# Reshaping a minibinder for a bacterial response regulator domain

Our target is a bacterial response regulatory domain-containing protein: MDGGEVERPDDHSTRARVLLADDHDLVLHKVGRLLDGEFDVIGKVRDGQALIDAAEWLRPDLLIVDISMPIMGGIEAAHRLMESGSKTKIVFLTVHEGSDLIGEALATGALGYVIKSRLASDLIAAARAALAGRLFISPSSLGP

We start from this 63-residue minibinder: MEPLNFQELVAFNLAFREYYALKREHPEKSKEEYVKALAGVFAENGMEVEKGQRHMRRILARQ

Predicted structure:
């Protein structure tokens, strides 16, 4: 840590504000711990409608969103947010390693597509890329 | 069917980001008018225009 008197608050106050959406507590906990130290996790929700509602009043910089959630999935929620004019960056999480959903996910304007089995290796890179306006796709998500 | 390689996924993603911006600024346009307006994004980003438009129409038809 810097020895300066004001450096520490600036580091924390400039961290990107992240909203997590997944209906599994273990995933929310693991994602939260992986983001700790660089990102400020400001909320956790369990379905796409709750995500839309929380995004409106929390105004996060980044959403990390499971594709498969009850009530409303992540792709549908992302479309609705983008239609409302949200500038929030979106990274999807998925258990699926095939390429069937990637086109639909990226059609939301999302900038990240991360396989849950690769969270430890890919999540931070994807979050950084999305905030910088660059697309990140976990390697195993692409076809040959 | 019609798989997208990485370059095409980048072009497709950019086109949809522009689509949402365009839709907010010009909500009166039809879906096909948006598809036509975004042809340049596909061409400029290494995706064959007709392929990009075909994929875009498919996504928009599901909304």
């Amino acid at each position: 840590m810097d020895g300066g008197e004001v450096e520490r608050p600036d580091d924390h106050s400039t961290r990107a504000r992240v909203l997590l959406a997944d209906d599994h507590d273990l995933v929310l906990h693991k994602v939260g711990r992986l983001l700790d130290g660089e990102f400020d996790v400001i909320g956790k929700v369990r379905d796409g409608q709750a995500l839309i509602d929380a995004a409106e009043w929390l105004r996060p910089d980044l959403l990390i969103v499971d594709i498969s959630m009850p009530i409303m999935g992540g792709i549908e929620a992302a479309h609705r947010l983008m239609e409302s004019g949200s500038k929030t960056k979106i990274v999807f999480l998925t258990v699926h390693e095939g390429s069937d959903l990637i086109g639909e996910a990226l059609a939301t304007g999302a900038l990240g597509y991360v396989i849950k089995s690769r969270l430890a290796s890919d999540l931070i890179a994807a979050a950084r890329a999305a905030l910088a306006g660059r697309l990140f796709i976990s390697p195993s998500s692409l076809g040959p | 069917m019609e798989p997208l390689n990485f370059q095409e996924l980048v072009a497709f993603n950019l086109a949809f980001r522009e689509y949402y911006a365009l839709k907010r600024e010009h909500p009166e346009k039809s879906k096909e008018e948006y598809v036509k307006a975004l042809a340049g994004v596909f061409a400029e980003n290494g995706m064959e225009v007709e392929k990009g438009q075909r994929h875009m129409r498919r996504i928009l038809a599901r909304q």

The site centres on two helical stretches of the target, one bearing His79, Met82 and Glu83, the other running from Ile102 to Thr108. Neighbouring loops add Gly85, Gly109 to Leu111, and the greasy side chains of Leu135, Ile137 and Leu142. The binder lays its first helix across this surface, with help from its third helix and final residue.

Every structure and outcome here is computed, and none is measured. Each trial makes its substitutions in the working design, our best binder up to that point.

## 1. Tyr20Ala + Gln63Ser

The binder's Tyr20 hydrogen-bonds to target His79 and rests against target Met82, Glu83 and Thr108. Its Gln63 bonds to the same histidine. The predicted effect of the pair is that binding gets much weaker. The variant has no reliable placement, perhaps because both shorter side chains fall short of His79, though we cannot divide the blame.

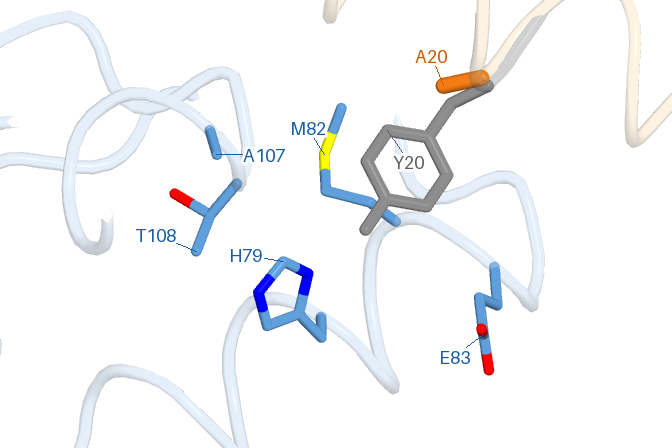
Tyr20Ala, overlaid on the earlier pose near target His79, Met82, Glu83 and Thr108, with the old side chain gray, the new one orange and target residues blue. In every panel, a dashed line is a polar contact in that particular model; a bond that most other predictions lack is treated as absent in the text.

## 2. Pro3Lys

Pro3, in the binder's opening loop, has no lasting contact with the target. With lysine here, the predicted association is favored over the working design. Lys3 only grazes target Gly98 and Leu142, while binder Asn13 settles against target Leu106 and binder Arg17 no longer sits close to the like charge of target Lys89. The benefit may therefore be indirect. We carry Lys3 forward.

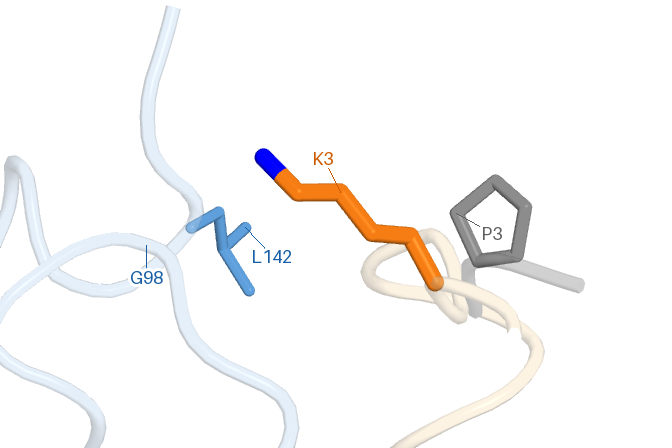
Pro3Lys beside target Gly98 and Leu142.

## 3. Tyr20Leu

Now the binder's Tyr20 changes alone, at its post among target His79, Met82, Glu83 and Thr108. Carrying leucine, the binder is expected to be far weaker. No convincing complex emerges. Leucine is hydrophobic but has neither tyrosine's long, flat ring nor its hydroxyl, which suggests that this partly polar patch needs more than grease.

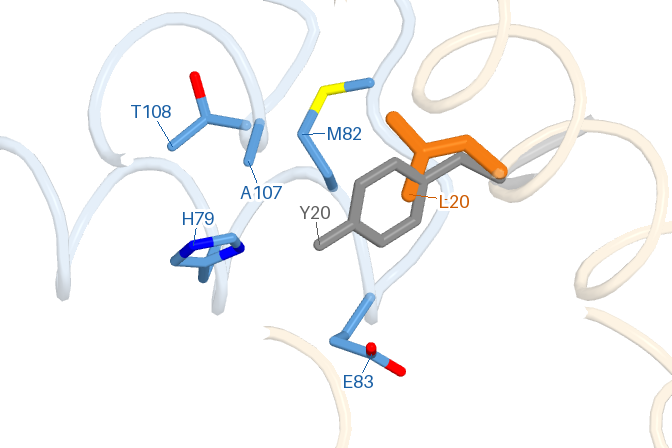
Tyr20Leu, overlaid on the earlier pose near target His79, Met82, Glu83 and Thr108.

## 4. Leu9Arg

The binder's Leu9 nestles against target Ile102 and Leu106. The predicted effect of arginine on affinity is severely detrimental. The binding arrangement becomes uncertain, probably because burying a charge among hydrocarbon side chains strips away its water and offers nothing in return.

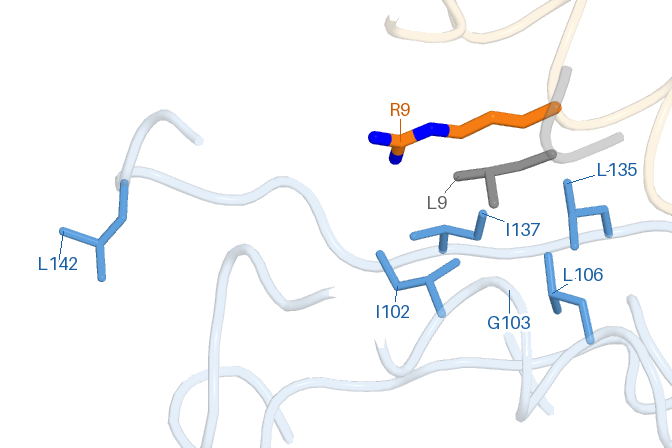
Leu9Arg with target Ile102, Leu106, Leu135 and Ile137.

## 5. Leu4Glu + Phe16Tyr

On the binder, Leu4 stays clear of the target, and Phe16 covers target Ala107. The expected result is that binding gets much weaker. Glu4 finds no partner and Tyr16 still meets Ala107, but binder Phe6, Phe12 and Asn13 lose their packing against target Leu142, Ala107 and Leu106, respectively. The added hydroxyl may unsettle the helix's fit, although Glu4 could also contribute.

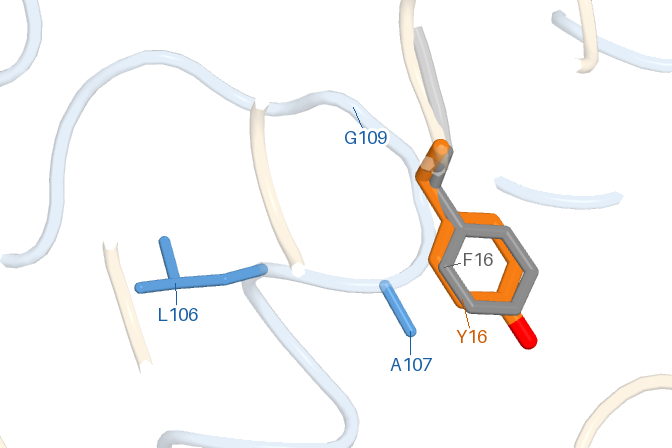
Phe16Tyr with target Leu106, Ala107 and Gly109.

## 6. Phe16Ile + Arg62Lys

Again we change the binder's ring over target Ala107, now along with Arg62, which forms a salt bridge with target Glu104. The modelled association is disfavored relative to the working design. Ile16 still touches Ala107, but Lys62 drops the bridge. Binder Tyr20 loses target His79 and Thr108, and binder Leu9 loses target Leu106. New contacts, including a bridge from binder Lys3 to target Asp100, apparently do not compensate, and either substitution could be responsible.

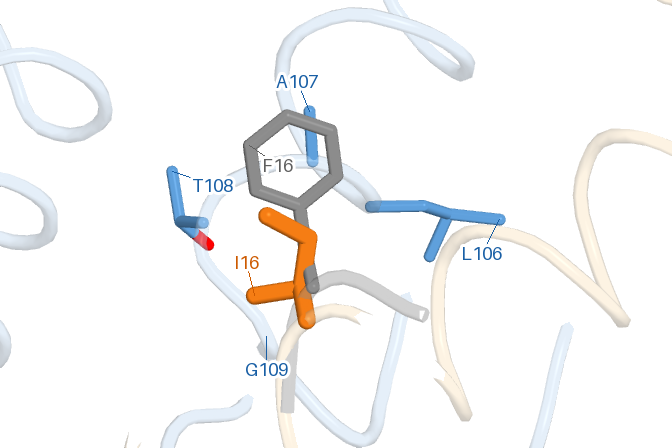
Phe16Ile with target Leu106, Ala107, Thr108 and Gly109.

## 7. Phe6Trp + Asn13Leu

The binder's Phe6 leans on target Ile137 and Leu142. Its Asn13 touches target Leu106 and Leu135 and hydrogen-bonds to the backbone of target Leu106 and Ala110. Carrying both substitutions, the binder is predicted to be far weaker, and its position is unresolved. Leucine's side chain cannot make those hydrogen bonds, and tryptophan may be too bulky; the trial does not separate the two.

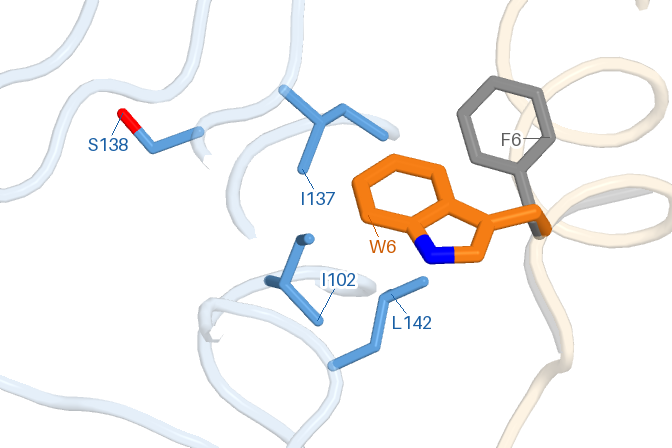
Phe6Trp, overlaid on the earlier pose near target Ile102, Ile137 and Leu142.

## 8. Gln63Pro

The binder's last residue, Gln63, lies against target His79 and hydrogen-bonds to it. Essentially no effect on affinity is expected from proline. Pro63 leaves the target, and binder Arg62 loses its bridge to target Glu104, so these terminal contacts seem dispensable. The working design keeps Gln63.

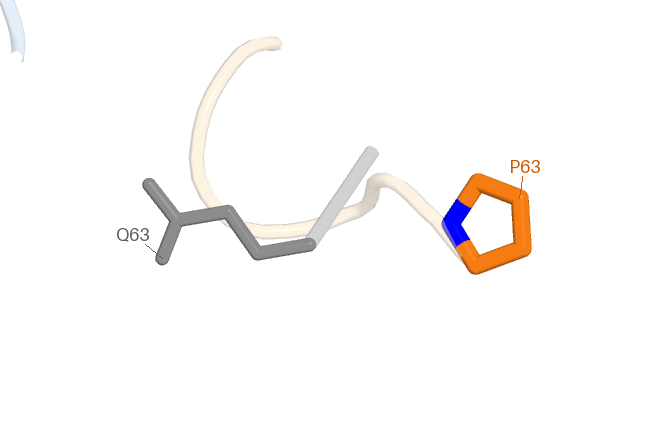
Gln63Pro, with the earlier binder overlaid on the new pose and no target residue near enough to draw.

## 9. Tyr20His + Gln63Lys

Both of the binder's partners for target His79 change here. The predicted effect is a large loss of binding, with no dependable docking. Histidine is aromatic and can hydrogen-bond, but it is shorter than tyrosine and may not span the patch. Since Gln63 could be replaced alone without harm, position 20 is the stronger suspect, though lysine is not cleared.

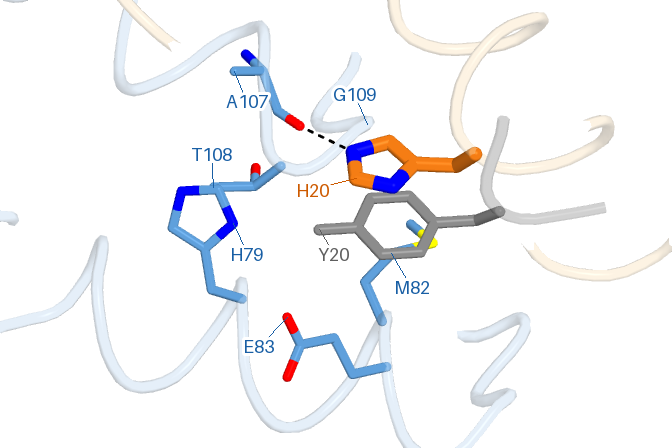
Tyr20His with target His79, Met82, Glu83 and Thr108.

## 10. Phe6Leu

This time the binder's Phe6, against target Ile137 and Leu142, changes alone. With leucine, the computed association is favored over the working design. Leu6 keeps Leu142 and gives up Ile137. A smaller hydrophobic group may sit more comfortably here, but the contacts alone do not explain the gain. Leu6 joins Lys3 in the working design.

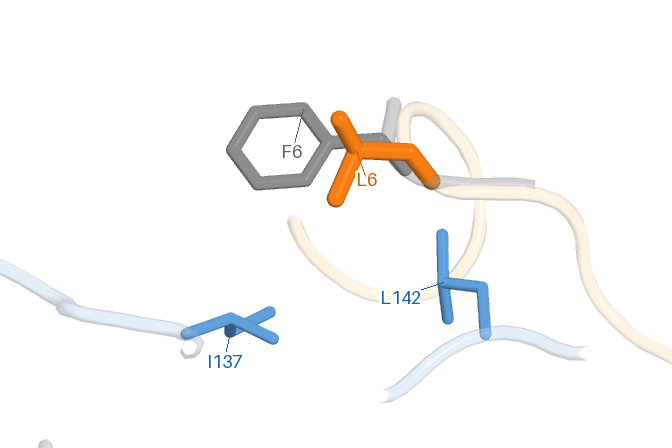
Phe6Leu beside target Ile137 and Leu142.

## 11. Met1Arg

The binder's first residue has no regular partner on the target. Carrying arginine, the binder is predicted to hold about as well as before. Arg1 also stays unengaged, presumably leaving its charge in water. We keep Met1.

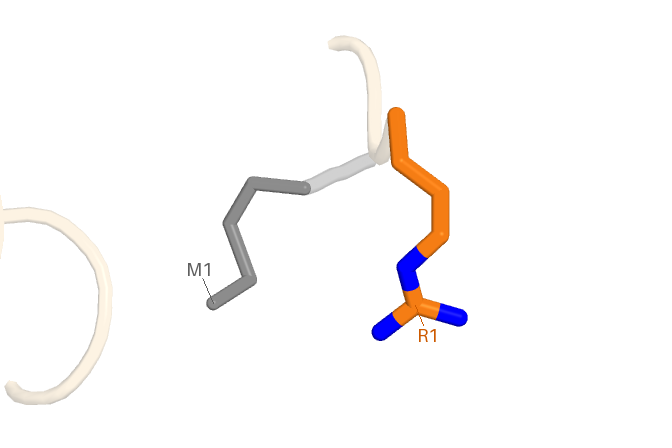
Met1Arg, with the earlier binder overlaid on the new pose and no target residue close enough to show.

## 12. Lys23Glu + Gln63Asp

The binder's Lys23 forms a salt bridge with target Glu83, and its Gln63 meets target His79. The expected effect on affinity is strongly detrimental. The variant finds no clear seat on the target. Both substitutions bring negative charge toward Glu83, so repulsion is a plausible cause, especially where it replaces a salt bridge.

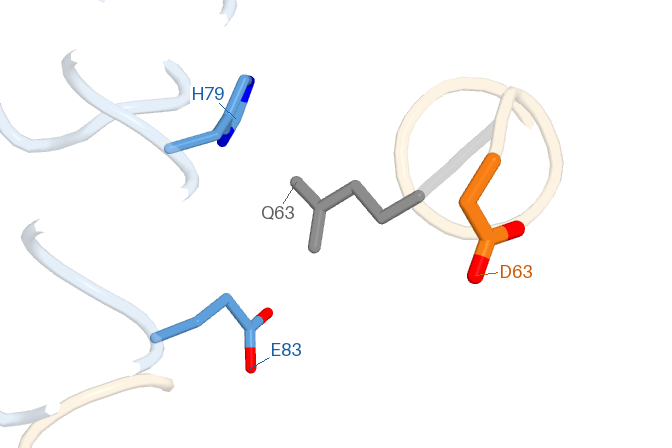
Gln63Asp, overlaid on the earlier pose near target His79 and Glu83.

## 13. Tyr19Ile

The binder's Tyr19 just brushes target Glu83. The modelled effect of isoleucine is that binding gets far weaker, and no trustworthy complex forms. So faint a contact does not explain this. Tyr19 may instead support the binder's own fold.

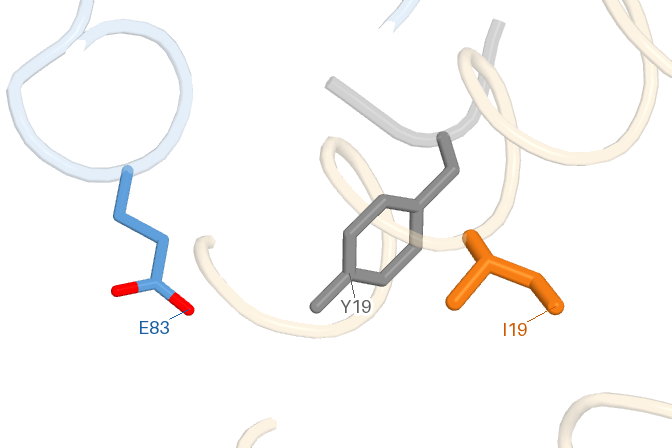
Tyr19Ile near target Glu83.

## 14. Leu6Phe + Ile59Pro

The binder's Leu6 touches target Leu142, while Ile59, in its third helix, rests on target Glu104 and Ala107. The predicted association is heavily disfavored relative to the working design, with the docking left in doubt. Restoring Phe6 undoes an earlier gain, but designs with it docked well. That points toward proline, which lacks the backbone hydrogen that a helix needs.

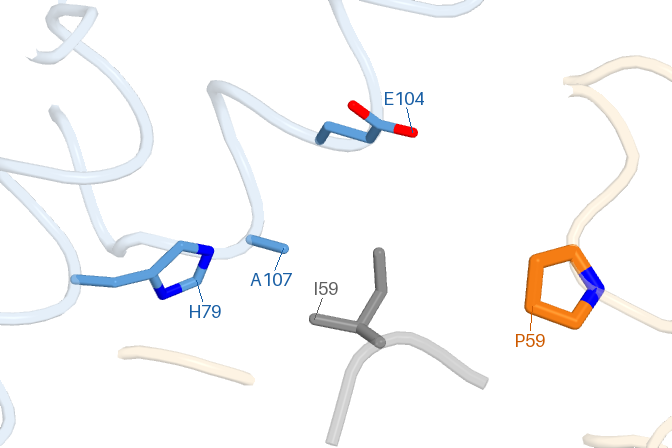
Ile59Pro, overlaid on the earlier pose near target His79, Glu104 and Ala107.

## 15. Arg17Ser + Arg24Lys

The binder's Arg17 lies along target Gly109 and Leu111 and hydrogen-bonds to the backbone of target Gly133. Its Arg24 touches target Gly85 and Lys87. Carrying both substitutions, the binder is expected to be much weaker, and it has no settled position. Serine probably cannot reach across those loops, though Lys24 may share the blame.

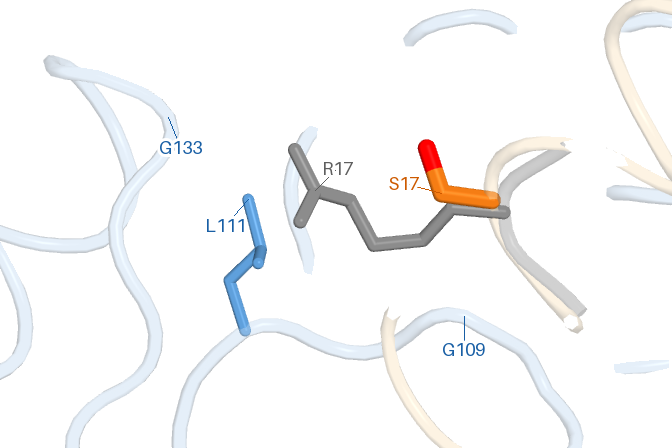
Arg17Ser, overlaid on the earlier pose near target Gly109, Leu111 and Gly133.

## 16. Phe12Leu + Arg24Gln

The binder's Phe12 contacts target Ala107, and its Arg24 sits by target Gly85 and Lys87. The predicted effect on affinity is beneficial. Leu12 retains Ala107, while Gln24 keeps Gly85 and adds a hydrogen bond to the backbone of target Glu83. Binder Ile59 slips off target Glu104. A neutral amide may suit the neighbourhood of Lys87 better than another positive charge, but neither substitution can claim the gain alone. We carry both forward.

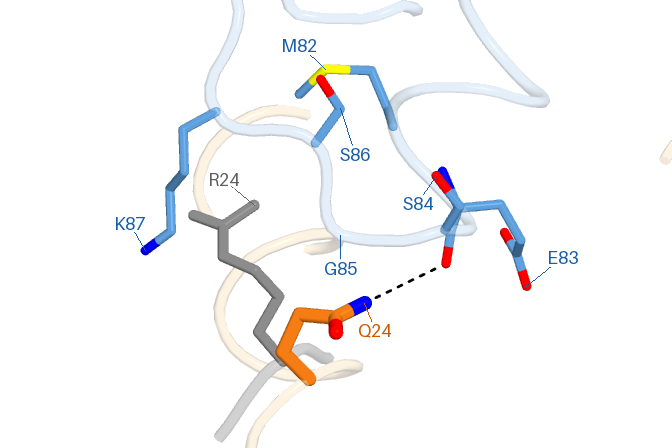
Arg24Gln with target Glu83, Gly85 and Lys87.

## 17. Tyr20Arg + Gln24Lys

The binder's Tyr20 spans the target patch around His79, and its Gln24 meets target Glu83 and Gly85. Replacing both is predicted to make binding much weaker. Arg20 bonds to the backbone of target Ala107 instead, and Lys24 disengages. Binder Leu12 loses Ala107, and binder Arg17 loses target Gly109 and Leu111. New contacts appear at binder Leu4, Leu9 and Ile59, suggesting a shifted fit that cannot make up for the losses. We keep Tyr20 and Gln24.

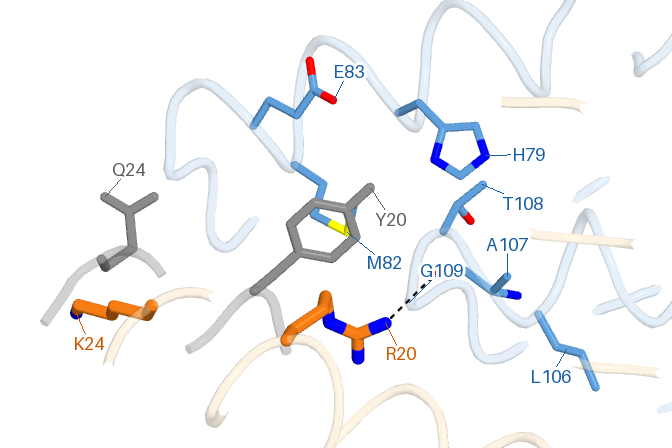
Tyr20Arg + Gln24Lys with target His79, Met82, Glu83 and Ala107.

## What this target wants

The best design carries Pro3Lys + Phe6Leu + Phe12Leu + Arg24Gln. It has a confidently modelled interface and is predicted to bind far better than our starting point.

Its sequence is: MEKLNLQELVALNLAFREYYALKQEHPEKSKEEYVKALAGVFAENGMEVEKGQRHMRRILARQ

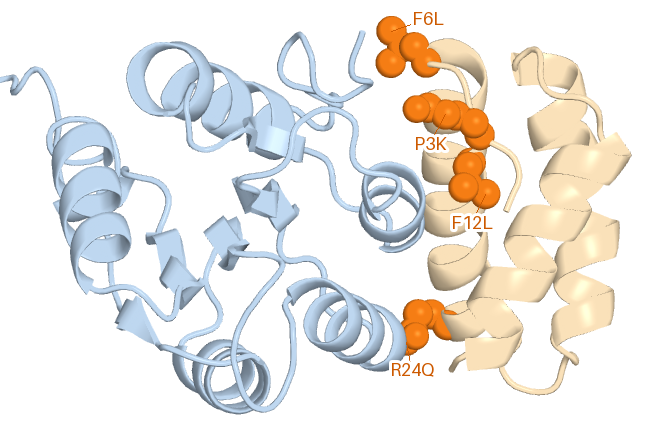
The final complex, with the target pale blue, the binder pale orange and the side chains that differ from the start as orange spheres.

The predictions favor a first helix that alternates hydrophobic packing with well-placed polar groups. The clearest preferences are tyrosine at binder position 20, reaching target His79, and a hydrophobic leucine at position 9, against target Ile102 and Leu106. Binder Tyr19 also matters, for reasons the interface does not reveal.

With support only from paired substitutions, they favor binder Leu12 and Phe16 over target Ala107, Asn13 and Gln24 bonding to the target's backbone, a long Arg17 across its loops, and a positive Lys23 facing target Glu83. The binder's third helix adds Ile59 against target Ala107, and Arg58 and Arg62 opposite target Glu104. Near the binder's N-terminus, Lys3 and Leu6 are preferred, while positions 1 and 63 each tolerate a quite different residue.

The predictions argue against replacing binder Tyr20 or putting a charge at position 9 and, more tentatively, against acidic side chains near target Glu83 or proline within the third helix.